Designing a minibinder against a DUF2716 protein from Ohtaekwangia

A surface that mixes carboxylates with aromatic rings poses a chemical problem: its charges need partners to repay the loss of water, while its rings need close packing. The DUF2716 domain-containing protein from Ohtaekwangia offered such a site, and a 94-residue minibinder addressed it with two helices. All structures and binding effects described here were computed, not measured.

Target sequence: MKIWTALTESECNEVWEKLHQHFSFPRIHTDKPLHKFSIRHIWGDENYIHDLERKALDILISITAPGEKVLALDWEHTCYRVDLRHHKENPKAENIFHIPFIPDGDYYIYLTEDFENVWFGHPWEETITVIGEKLMAATFNNLPEAFKE

Starting binder, the first lead: DEELRIAVRRLIRKKRKEYAKAGKPLKVFNYLNMPFSEARYYVEKKKGKKLTEEEAKKVIEEFFSRPEEELEEKLKEGKLEELLIELVEKVLNE

Co-folded model of the target and the binder:
Amino acid sequence: MKIWTALTESECNEVWEKLHQHFSFPRIHTDKPLHKFSIRHIWGDENYIHDLERKALDILISITAPGEKVLALDWEHTCYRVDLRHHKENPKAENIFHIPFIPDGDYYIYLTEDFENVWFGHPWEETITVIGEKLMAATFNNLPEAFKE
Amino acid sequence: DEELRIAVRRLIRKKRKEYAKAGKPLKVFNYLNMPFSEARYYVEKKKGKKLTEEEAKKVIEEFFSRPEEELEEKLKEGKLEELLIELVEKVLNE
Repeated sequence: MKIWTALTESECNEVWEKLHQHFSFPRIHTDKPLHKFSIRHIWGDENYIHDLERKALDILISITAPGEKVLALDWEHTCYRVDLRHHKENPKAENIFHIPFIPDGDYYIYLTEDFENVWFGHPWEETITVIGEKLMAATFNNLPEAFKE
Repeated sequence: DEELRIAVRRLIRKKRKEYAKAGKPLKVFNYLNMPFSEARYYVEKKKGKKLTEEEAKKVIEEFFSRPEEELEEKLKEGKLEELLIELVEKVLNE
């Protein structure tokens, strides 16, 4: 039972095409609720980074049903389906995140299969944008320290 | 291939944290990963050889051994990939 399952090339192309259709990647245009958070200040403070990574995991888990997988995207690299709940419960798997939550030089994106909730990392803007009613509410209910102004 | 991507990401993040703690946040960190990947793929294809984790570490260390002003100027000139190609070739030719 795999926690991280690599997408086939065909699946990956379809997901990126749908992402563009829904949100006009890499610029985000949507009628869905969203909030954009700056992360340019986190690199000098390990506590911000650790808190953000831990809370991102908990936030994304909180909007999924048991057994529900999410898409984890790395632009122009291998993308995955991942069971984040089982990842968290397996400490060895937790030490090997194929796709980070923090965009430290690449686009990293987590999203639900229905494209309703997106955690979007933008490396050049140094931002994380949360999109979707459930994800935005979950984020504010467990707000990372880095997202507090 | 996957393992190398993770290792390179970790090495660059370590450098980014070091520079930030020293009060020297460089803009190059926002852009470095993509030209590194492009340079790596280009040279690997050209040479028929894969970069090892240790060789990638050498490339990254050689890159950051340069003056900060030089790295930021290369970024402004759009020449990061060109520099990284030179460094990857140098390391692979050893």

1. Arg16→Lys changed a helix 1 residue that lay against target Trp43 and formed a salt bridge with target Glu126. The mutant's predicted affinity trailed far behind the current lead's. Lysine kept both interactions, although binder Glu2 lost a hydrogen bond to target His98. Arginine's flat guanidinium may suit this spot better, but the contacts hardly explained so large a drop.

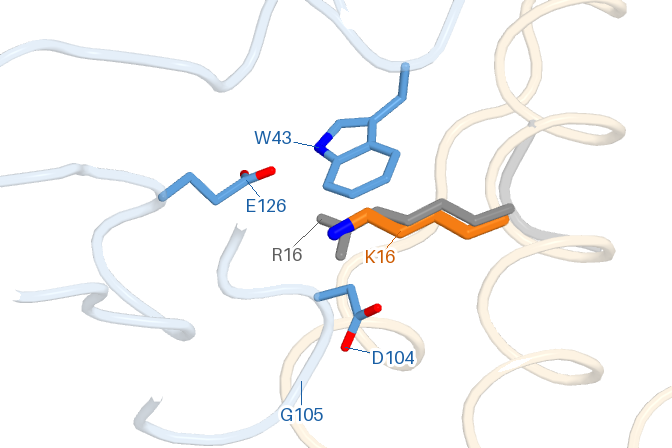
Arg16→Lys beside target Trp43 and Glu126, with the old side chain gray, the new one orange and target residues blue. Only one of the repeated predictions is pictured each time, with dashes for its possible hydrogen bonds; the description keeps to bonds found in a majority of the models.

2. Phe29→His replaced a helix 2 residue that only grazed target Asp104 and Gly105. Predicted binding went down sharply. The mutant could not be placed reliably on the target. Phenylalanine may have supported the binder's own fold, since its slight target contacts offered no explanation.

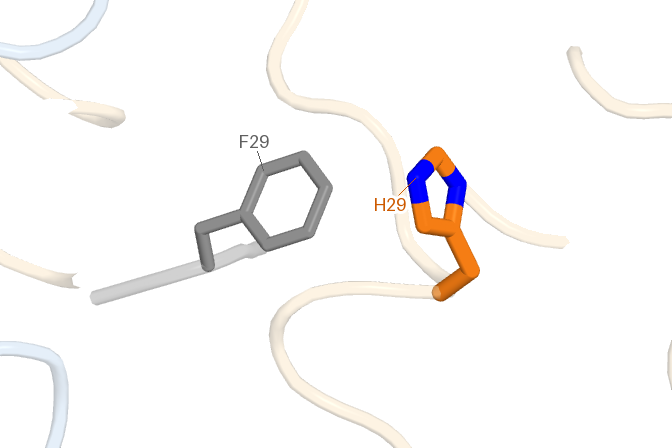
Phe29→His overlaid on the lead's pose, with no target residue near enough to draw.

3. Asn30→Pro/Asn33→Pro altered helix 2, where Asn30 touched and hydrogen-bonded to target Trp124 and Glu126, and Asn33 touched target Gly105 and hydrogen-bonded to Asp106. The modelled complex formed less readily. Pro30 kept only the backbone hydrogen bond to Trp124, and Pro33 only the contact with Gly105. Lost bonds or backbone strain could have been responsible, but this mutant could not separate the two mutations.

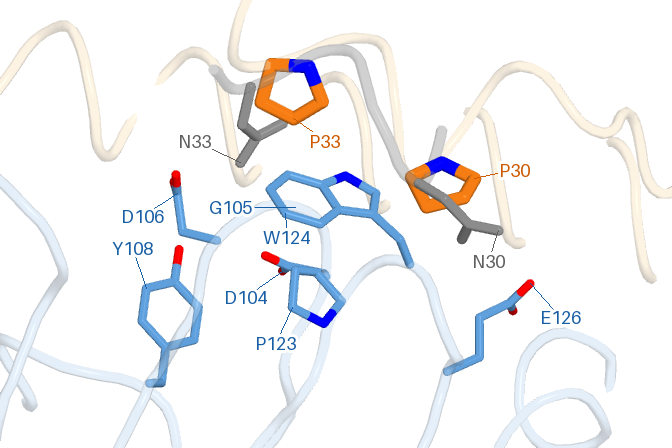
Asn30→Pro/Asn33→Pro near target Gly105, Asp106, Trp124 and Glu126.

4. Arg13→Phe/Arg16→Asp replaced two arginines that rested on target Trp43. Arg13 also paired with target Glu53 and Asp104, and Arg16 with Glu126. Predicted affinity fell far short of the current lead's. No dependable binding pose emerged. Removing two positive charges and adding a negative one probably clashed with this acidic patch, though neither mutation was isolated.

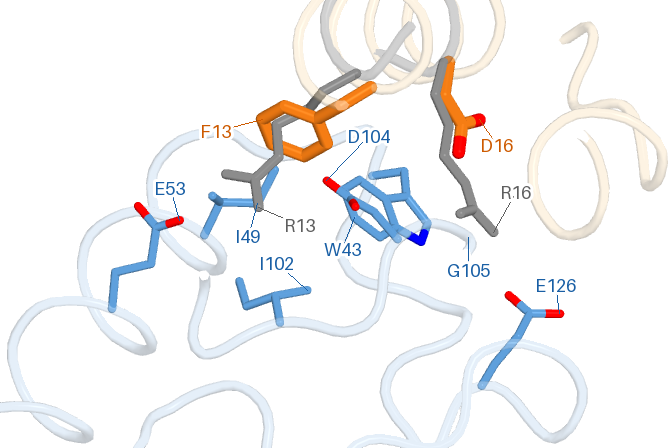
Arg13→Phe/Arg16→Asp overlaid on the lead's pose, near target Trp43, Glu53, Asp104 and Glu126.

5. Glu2→Leu/Lys17→Ile changed two helix 1 positions. Glu2 hydrogen-bonded to target Tyr80 and His98, while Lys17 touched target Ile49 and formed a salt bridge with Glu46. Predicted binding went up, and this mutant became the current lead. Leu2 settled against His98, Ile17 lay against Glu46 and Ile49, and binder Lys21 took over the salt bridge. Nonpolar packing or the loss of a negative charge may have helped, but neither mutation could be credited alone.

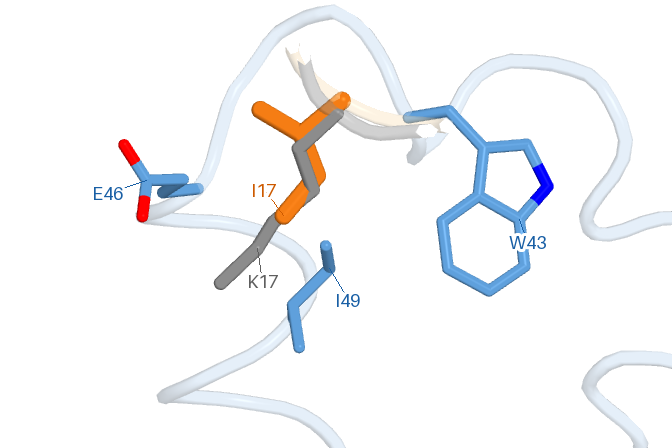
Lys17→Ile beside target Trp43, Glu46 and Ile49.

6. Asn30→Pro, now by itself, revisited the residue hydrogen-bonded to target Trp124 and Glu126. The complex was predicted to form more readily, and the mutation was carried forward. Proline gave up the bond to Glu126 but still packed against both residues and kept the backbone bond to Trp124. Binder Arg16 gained a hydrogen bond to the backbone of target Asp104. The rigid ring may have preorganized this part of helix 2. The result also cast suspicion on Pro33 in mutant 3, although the backgrounds differed.

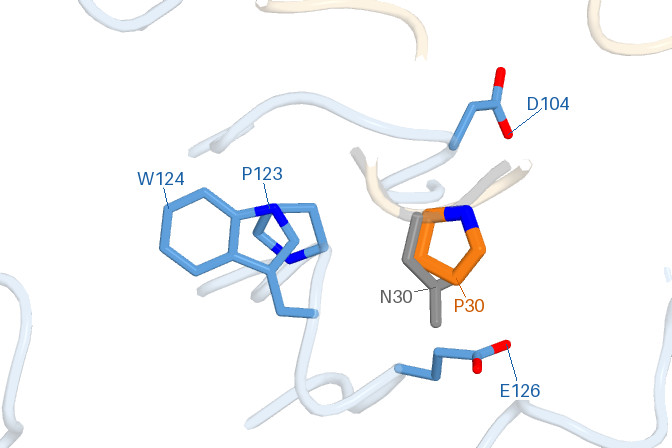
Asn30→Pro beside target Pro123, Trp124 and Glu126.

7. Arg5→Tyr replaced a helix 1 residue that formed salt bridges with target Asp74 and Asp106 and both touched and hydrogen-bonded to His77. Predicted affinity trailed that of the current lead. Tyrosine still touched His77 and hydrogen-bonded to Asp74, but both salt bridges vanished, as did the bonds from binder Arg9 to Asp74 and binder Asn33 to Asp106. A neutral ring was probably a poor match for two carboxylates.

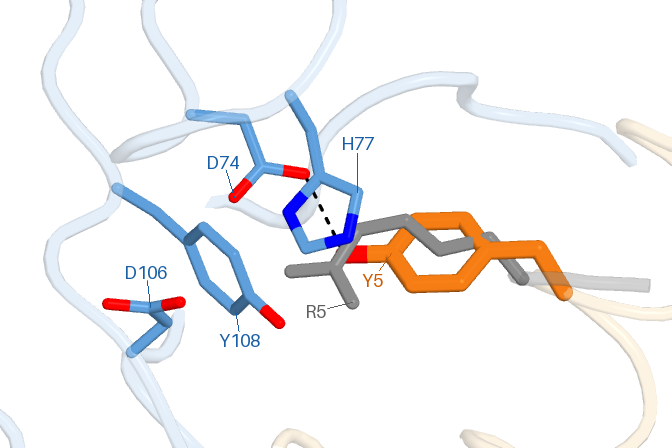
Arg5→Tyr among target Asp74, His77 and Asp106.

8. Tyr31→Arg changed a helix 2 residue lying against target Trp124. Predicted binding stayed about level, and the lead was kept. Arginine also lay against the indole, though binder Pro30 lost its contacts there. An aromatic side chain was apparently not required.

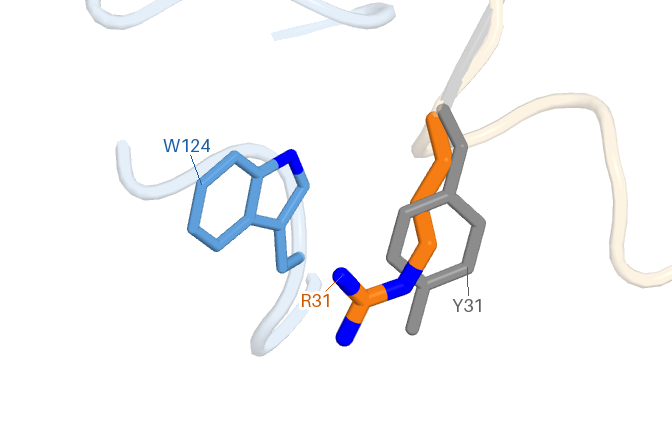
Tyr31→Arg beside target Trp124.

9. Glu38→Gln neutralized a helix 2 carboxylate close to the like charge of target Glu76. The modelled complex formed about as readily as before, so the mutation was not retained. Glutamine hydrogen-bonded to Glu76. The original repulsion may have been mild, perhaps screened by water.

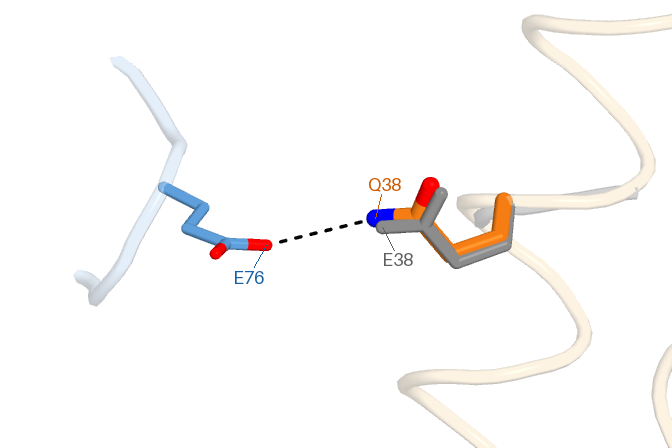
Glu38→Gln beside target Glu76.

10. Arg9→Asn/Ala20→Gly shortened two helix 1 residues. Arg9 paired with target Asp74, hydrogen-bonded to Tyr108 and the His98 backbone, and touched Pro100 and Tyr108. Ala20 rested on target Trp43. Predicted affinity roughly equalled that of the current lead, which stayed in place. Asn9 kept only the bond to Tyr108, and Gly20 scarcely reached the target. The contacts did not explain this tolerance, and offsetting effects could not be excluded.

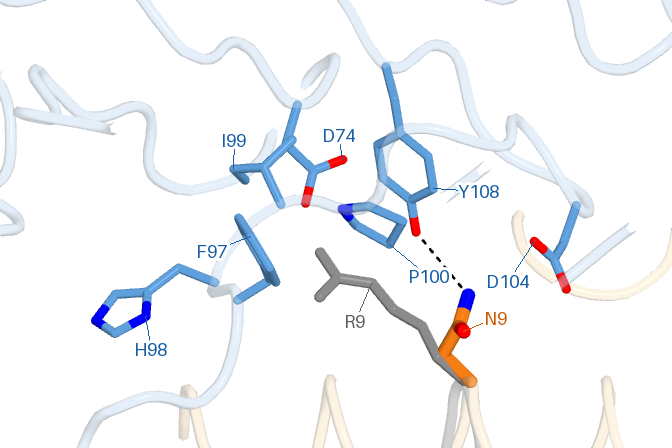
Arg9→Asn near target Asp74, His98, Pro100 and Tyr108.

11. Arg5→Thr/Tyr31→Met replaced the partners of target Asp74, His77 and Asp106 at one position and target Trp124 at the other. Predicted binding went down. Thr5 made no lasting target contact, whereas Met31 still touched Trp124. Given mutants 7 and 8, losing Arg5 was the likelier cause.

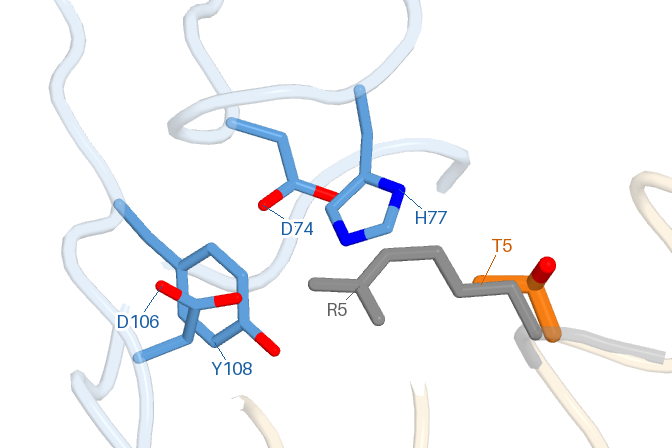
Arg5→Thr near target Asp74, His77 and Asp106.

12. Arg13→His/Asn33→Ile removed the arginine paired with target Glu53 and Asp104 and the amide bonded to target Asp106. The complex was predicted to form less readily. His13 kept only its contact with target Trp43, while Ile33 lay against target Asp104 and Gly105. Both mutations probably deprived carboxylates of partners, but their shares were unresolved.

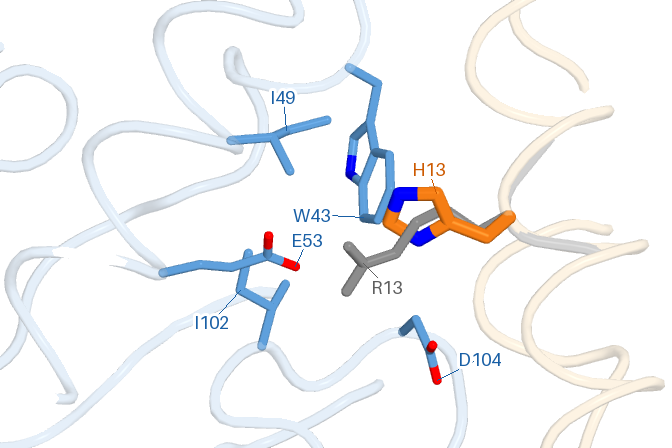
Arg13→His near target Trp43, Glu53 and Asp104.

13. Ile17→Asn put a polar residue where isoleucine had lain against target Glu46 and Ile49. Predicted affinity about matched the current lead's, and isoleucine was kept. Asparagine instead hydrogen-bonded to the backbone of target Gly44. Position 17 therefore seemed not to need a hydrophobic side chain, hinting that Leu2 or the removal of lysine explained the gain in mutant 5.

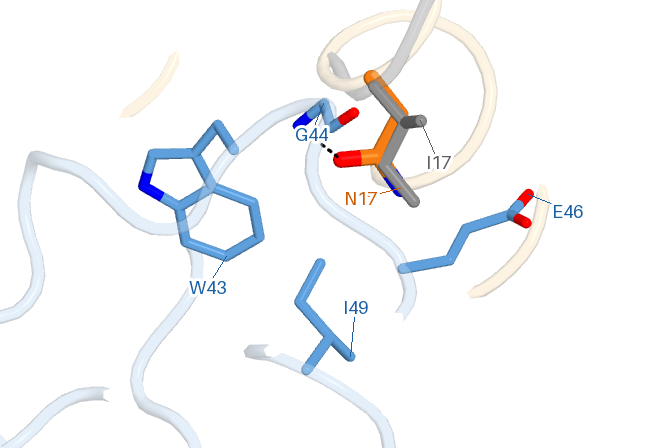
Ile17→Asn near target Gly44, Glu46 and Ile49.

14. Arg10→Asn changed a helix 1 residue hydrogen-bonded to the backbone of target Asn95. Predicted binding stayed essentially put, and so did the lead. Asparagine found no consistent partner, suggesting that the original bond contributed little.

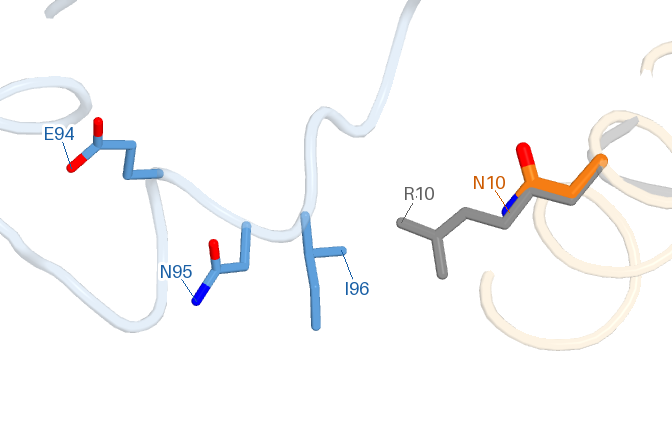
Arg10→Asn near target Glu94, Asn95 and Ile96.

15. Arg5→His placed an imidazole where arginine had engaged target Asp74, His77 and Asp106. The modelled complex formed less readily. Histidine touched His77 and hydrogen-bonded to Asp74 but made neither salt bridge. As with tyrosine and threonine, binder Asn33 lost its bond to Asp106, suggesting that Arg5 both supplied charge and organized its neighbours.

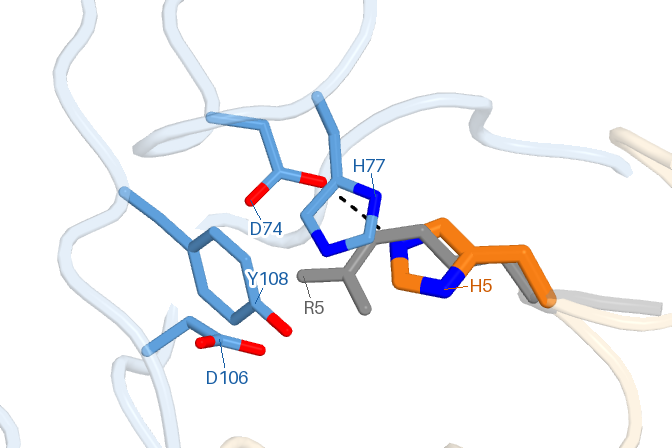
Arg5→His among target Asp74, His77 and Asp106.

The best design was mutant 6, carrying Glu2→Leu/Lys17→Ile/Asn30→Pro. Its predicted binding was far better than the starting binder's, and its interface was modelled with confidence.

Final binder: DLELRIAVRRLIRKKRIEYAKAGKPLKVFPYLNMPFSEARYYVEKKKGKKLTEEEAKKVIEEFFSRPEEELEEKLKEGKLEELLIELVEKVLNE

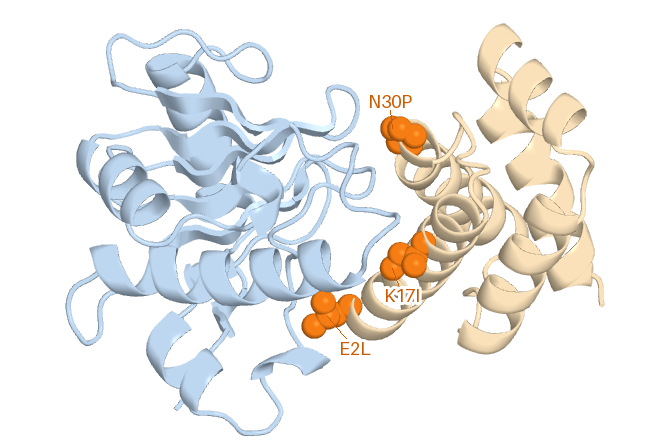
The final complex, with the target pale blue, the binder pale orange and the mutated side chains shown as orange spheres.

Overall, the predictions favored arginines on helix 1 facing the target's carboxylates: binder Arg5 at Asp74 and Asp106, Arg16 at Glu126 and Trp43, and probably Arg13 at Glu53 and Asp104, although it was changed only in pairs. On helix 2 they favored Phe29 and a proline at position 30, against target Trp124. Leu2 and Ile17 were favored as a pair. Binder Met34 and Tyr41 also packed against the target but went untested, while positions 9, 10, 17, 20, 31 and 38 tolerated the changes tried without predicted gain.

The predictions argued against replacing Arg5 with a neutral side chain, exchanging Arg16 even for lysine, or putting histidine at position 29. Less certainly, they disfavored proline or isoleucine in place of binder Asn33, whose amide reached target Asp106.